Engineer: The target is a sulfate transporter from Alteromonadales, possibly just one domain of it.

Target sequence: MSEVTPNKEERTFLINARGFQVPLDKIAPQDIEKHDLVTRVVGDAEALSELHDEFKRKVFGDVNEFVAELAHKYNVEVGGAKGNVTLTSYDVKHKVEVGVADQITFGPEINVAKELIDKVINEKLESLGEDQLLRDVTQDAFSTNSDGNYNKARIMALRKYRMASDSEDWTAAMQALDDAIILSSTKTYVRFYKRNAQGGWVHIPLVSKSL

Starting binder: SVSEWARDQAILKIVIALHEEDPEKIREKVDELEKLYEKNPETEDDEYMLDVIRYVRDEMADLDDDDFEDYEELLVDLFNALDKVERGEFISNQ

Analyst: All structures and outcomes here come from a prediction model, and real binding may differ.

Engineer: What do V15W and Y48T do to the binder?

Analyst: They are predicted to impair binding severely, leaving no reliable pose. In helix 1, Val15 rests against the target's Ala157 and Tyr161, where tryptophan may be too bulky. In helix 3, threonine may be too short to replace Tyr48 against the target's Lys82 and Asn84.

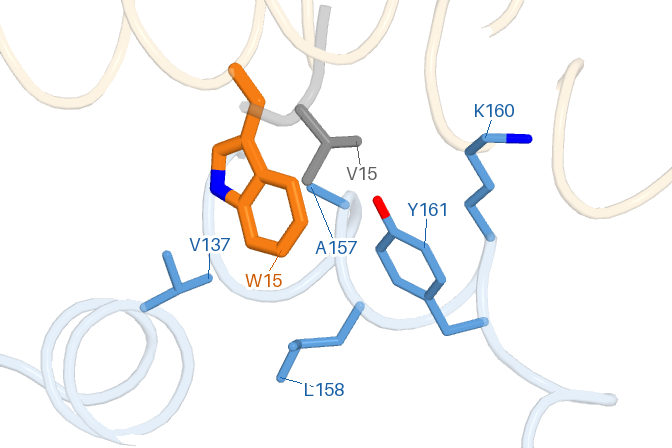
V15W near the target's Ala157 and Tyr161, with the old side chain gray, the new one orange and target residues blue. Here and below, any dashes link polar atoms that lie close in one sampled model; the description keeps to bonds found in a majority of the models.

Engineer: What about E44M with E72D?

Analyst: This mutant ranks far lower and cannot be placed confidently. The binder's Glu44 hydrogen-bonds to the target's Ala81 backbone, which methionine cannot mimic. Glu72, in helix 4, engages the target's Asn151, Ala153 and Arg154; aspartate keeps the charge but may lack the reach.

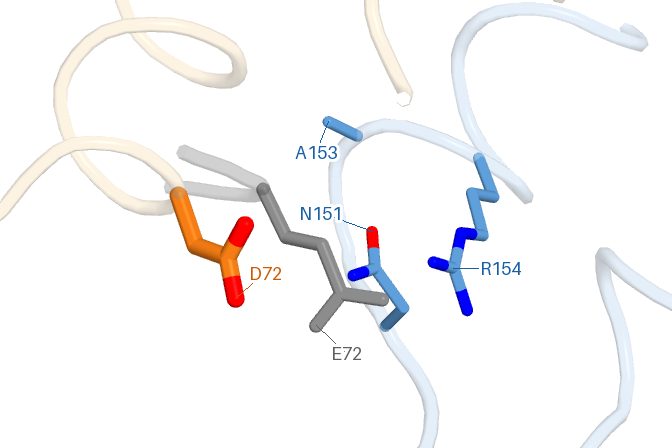
E72D beside the target's Asn151, Ala153 and Arg154.

Engineer: And L18K with D62A?

Analyst: They are predicted to be strongly deleterious, with no dependable pose. The binder's Leu18 lies against the target's Ala153 and Arg154, so lysine would put a positive charge beside another. Alanine may also give up Asp62's contact with the target's Val207.

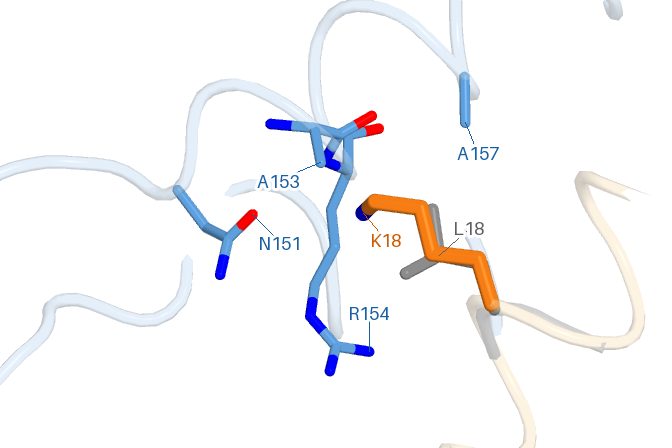
L18K, overlaid on the earlier pose, near the target's Ala153 and Arg154.

Engineer: How do L12I and D51S fare?

Analyst: They are predicted to be neutral, so neither is kept. Isoleucine loses Leu12's contact with the target's Tyr161. Ser51 trades a hydrogen bond to the target's Asn84 for bonds to Glu97 and Tyr189, and removes a negative charge near Glu97. Gain and loss may cancel.

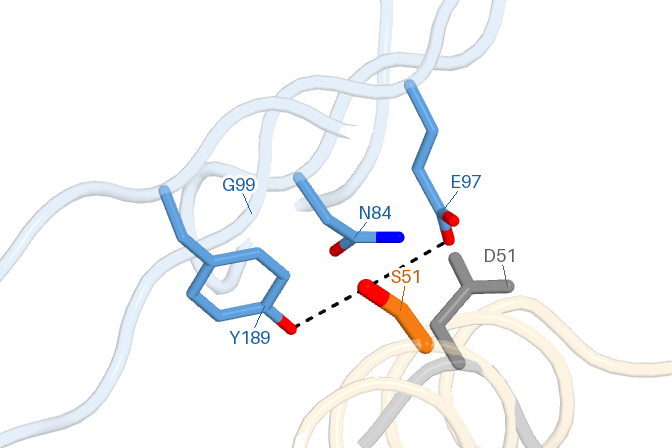
D51S among the target's Asn84, Glu97 and Tyr189.

Engineer: What happens with I11Q and I16D?

Analyst: The mutant scores far below the running best, and its placement is uncertain. These helix 1 isoleucines touch the target's Lys160 and Leu133, respectively. Polar replacements plausibly spoil that packing, particularly a charge against leucine.

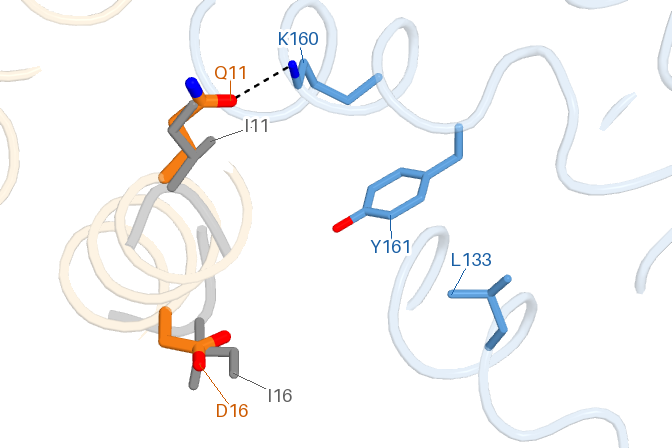
I11Q and I16D near the target's Leu133, Lys160 and Tyr161.

Engineer: And H19D with D83E?

Analyst: They are predicted to impair binding. The binder's Asp19 gains a salt bridge to the target's Arg154, but replaces histidine's hydrogen bond to Asp140 with a likely repulsion. In helix 4, Glu83 keeps the bridge to the target's Arg159 and loses the one to Lys160.

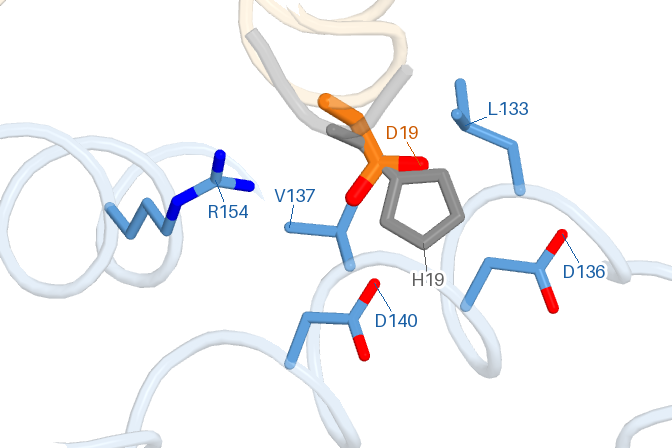
H19D near the target's Val137, Asp140 and Arg154.

Engineer: What do D45E and N80D do?

Analyst: The mutant ranks much lower, and its pose shifts. The binder's Glu45 drops the salt bridge to the target's Lys82. Asp80 touches the target's Met156 instead of hydrogen-bonding to the Asp102 backbone, perhaps because aspartate lacks asparagine's donor group.

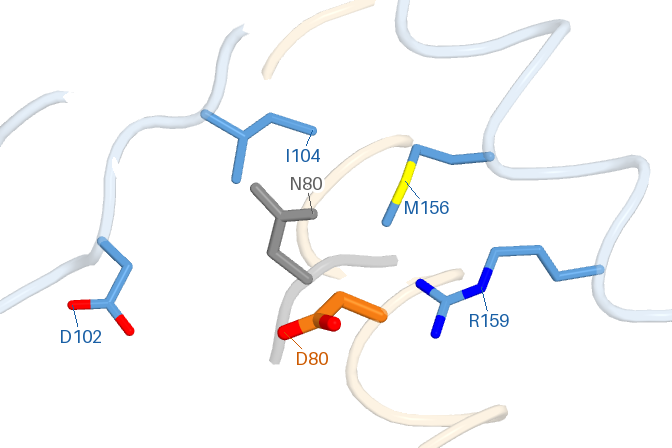
N80D near the target's Asp102 and Met156.

Engineer: How about L18A and L82I?

Analyst: They are predicted to impair binding greatly, and no convincing pose emerges. Alanine would cover less of the target's Ala153 and Arg154, while the binder's Leu82 only grazes the target's Lys160. Both replacements of Leu18 accompany large drops, suggesting it matters, though neither comes alone.

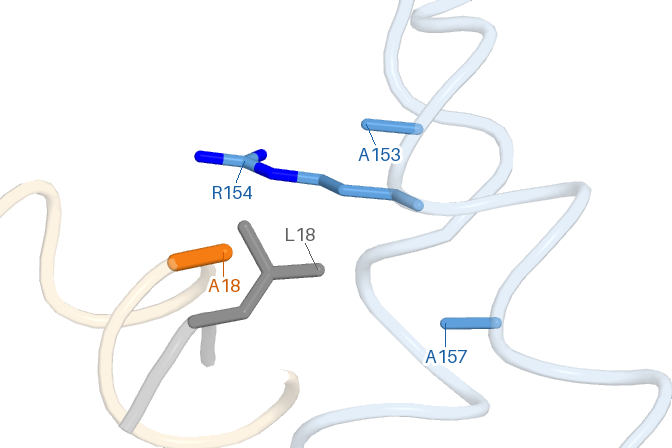
L18A facing the target's Ala153, Arg154 and Ala157.

Engineer: What about L12Q with S92Y?

Analyst: They are predicted to improve binding, and this becomes the running best. Gln12 largely lets go of the target's Tyr161. In the binder's terminal loop, Ser92 has no lasting contact, whereas tyrosine lies against the target's Asp102, Ile181, Ile182 and Leu183. Covering that mostly hydrophobic patch could help, but the edits are not separated.

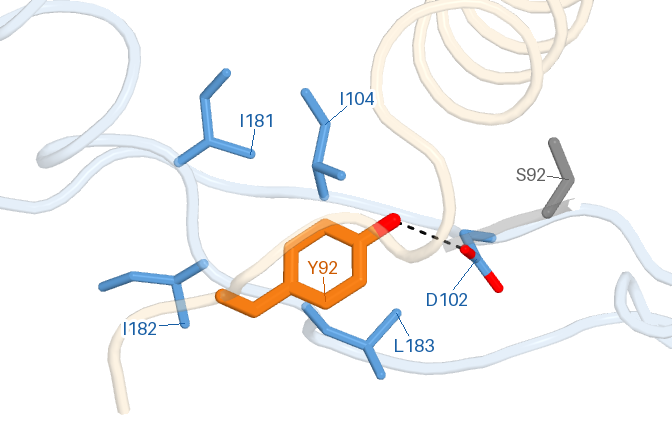
S92Y, with the old binder overlaid on the new pose, near the target's Asp102, Ile181, Ile182 and Leu183.

Engineer: And D67E with Y92S?

Analyst: The mutant scores level with the running best, which stays. Neither acid at binder loop position 67 holds a target contact. Ser92 gives up nearly all of tyrosine's packing, while the binder's Glu86 gains a bridge to the target's Lys160. This casts doubt on Tyr92 as the source of the earlier gain.

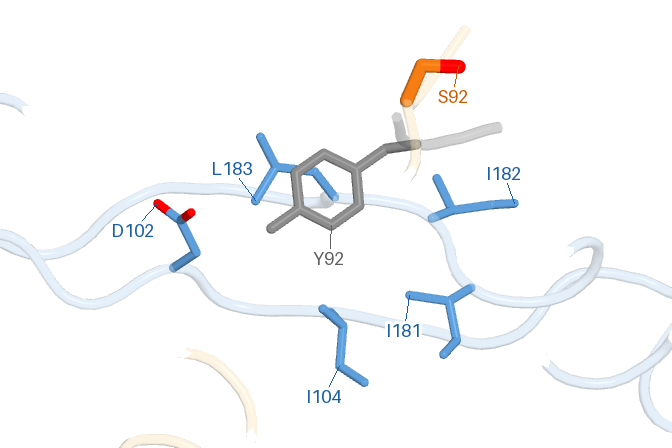
Y92S near the target's Asp102, Ile181 and Leu183.

Engineer: How do F79M and Y92K compare?

Analyst: They score below the running best. In helix 4, Phe79 spans the target's Met156, Ala157 and Lys160; methionine retains only Met156. Lys92 just brushes the target's Ile181 and Leu183. Since serine is tolerated there, losing the Phe79 ring is a plausible cause, though lysine's charge could contribute.

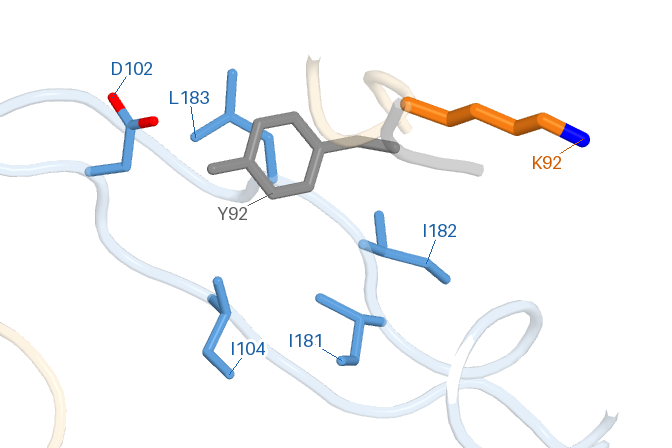
Y92K beside the target's Ile181 and Leu183.

Engineer: What about I11F with F90I?

Analyst: They are predicted to be deleterious, and the pose moves. Phe11 makes fuller contact with the target's Lys160. In the binder's terminal loop, however, Phe90 sits against the target's Arg159 and Ile181, while isoleucine only skims Ala81 and Lys82. The ring may help hold that loop in place.

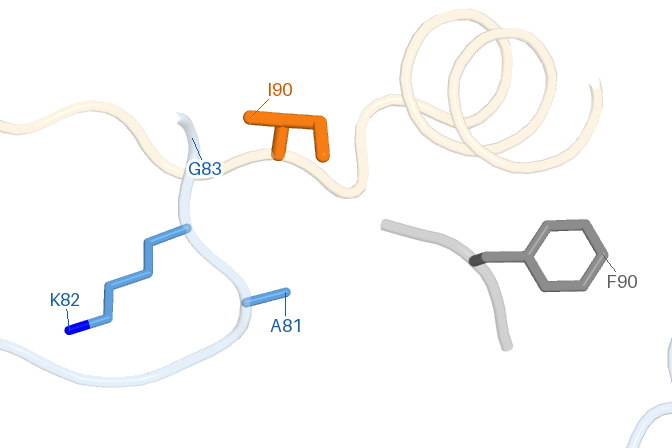
F90I, with the old binder overlaid on the new pose, near the target's Ala81, Lys82 and Gly83.

Engineer: And H19L with R54E?

Analyst: They are predicted to be beneficial and are carried forward. Leu19 gives up the hydrogen bond to the target's Asp140 but nestles against Asp136 and Val137, without aspartate's charge conflict. In helix 3, Glu54 hydrogen-bonds to the target's Tyr193 and removes a positive charge near Arg191, although it approaches Glu97. Either edit could account for the gain.

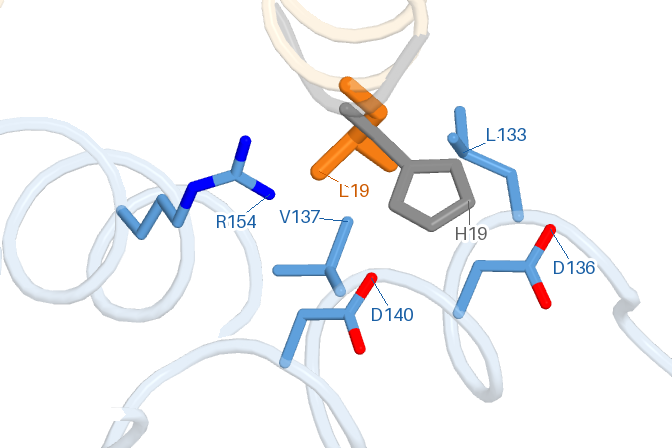
H19L near the target's Asp136, Val137 and Asp140.

Engineer: What do D45Q and D58W do?

Analyst: The mutant ranks lower than the running best. Both edits remove helix 3 salt bridges, from Asp45 to the target's Lys82 and from Asp58 to its Arg191. Gln45 finds no stable partner, and Trp58's contacts with the target's Tyr193 and His203 apparently fail to compensate.

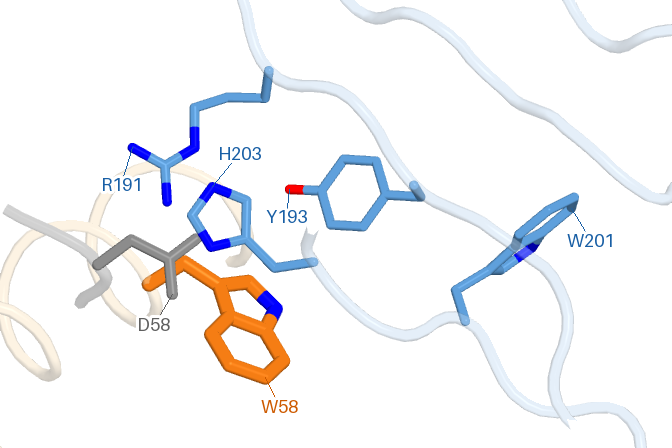
D58W among the target's Arg191, Tyr193 and His203.

Engineer: How about D51Q and D77V?

Analyst: They score far below the running best, with no trustworthy pose. Valine cannot reproduce Asp77's hydrogen bond to the target's Gln103 or its salt bridge to Lys187. The binder's Asp51 bonds to the target's Asn84; serine is tolerated in its place, but the longer glutamine may fit less well.

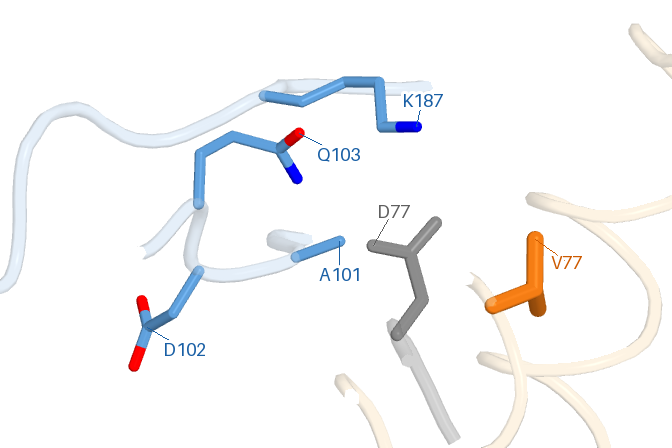
D77V, overlaid on the earlier pose, near the target's Ala101, Gln103 and Lys187.

Engineer: Which design is best overall?

Analyst: The one carrying L12Q, H19L, R54E and S92Y. It ranks far higher than the start, with a confidently predicted interface.

Final binder: SVSEWARDQAIQKIVIALLEEDPEKIREKVDELEKLYEKNPETEDDEYMLDVIEYVRDEMADLDDDDFEDYEELLVDLFNALDKVERGEFIYNQ

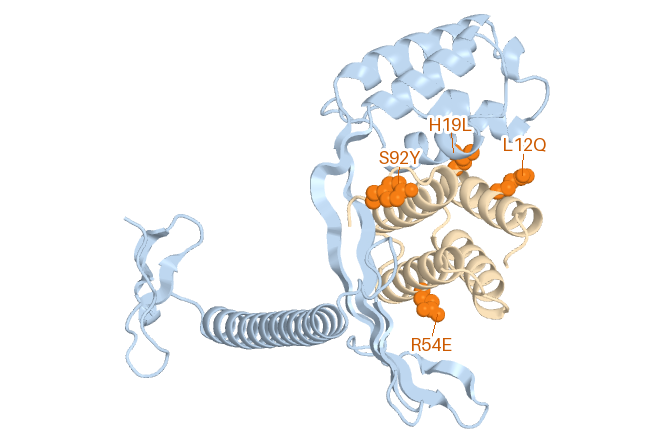
The final complex, with the target pale blue, the binder pale orange and side chains that differ from the start as orange spheres.

Engineer: What does this target want from a binder?

Analyst: The edits come in pairs, so individual preferences are inferences. On helix 1, the predictions favor aliphatic side chains at 11, 15, 16, 18 and 19, facing the target's Leu133, Val137, Ala153, Ala157 and Lys160. They also favor aromatic rings at binder positions 48, 79 and 90, while the case for Tyr92 is uncertain.

The favored polar contacts pair the binder's Asp45, Asp58, Asp77 and Asp83 with the target's Lys82, Arg191, Lys187 and Arg159, respectively. The binder's Glu44, Glu54, Glu72 and Asn80 add hydrogen bonds.

The predictions argue against adding charge at binder positions 16, 18 or 19, a large ring at 15, or removing the acids that form salt bridges. Even exchanging aspartate and glutamate at 45 or 72 looks risky, probably because reach matters as well as charge.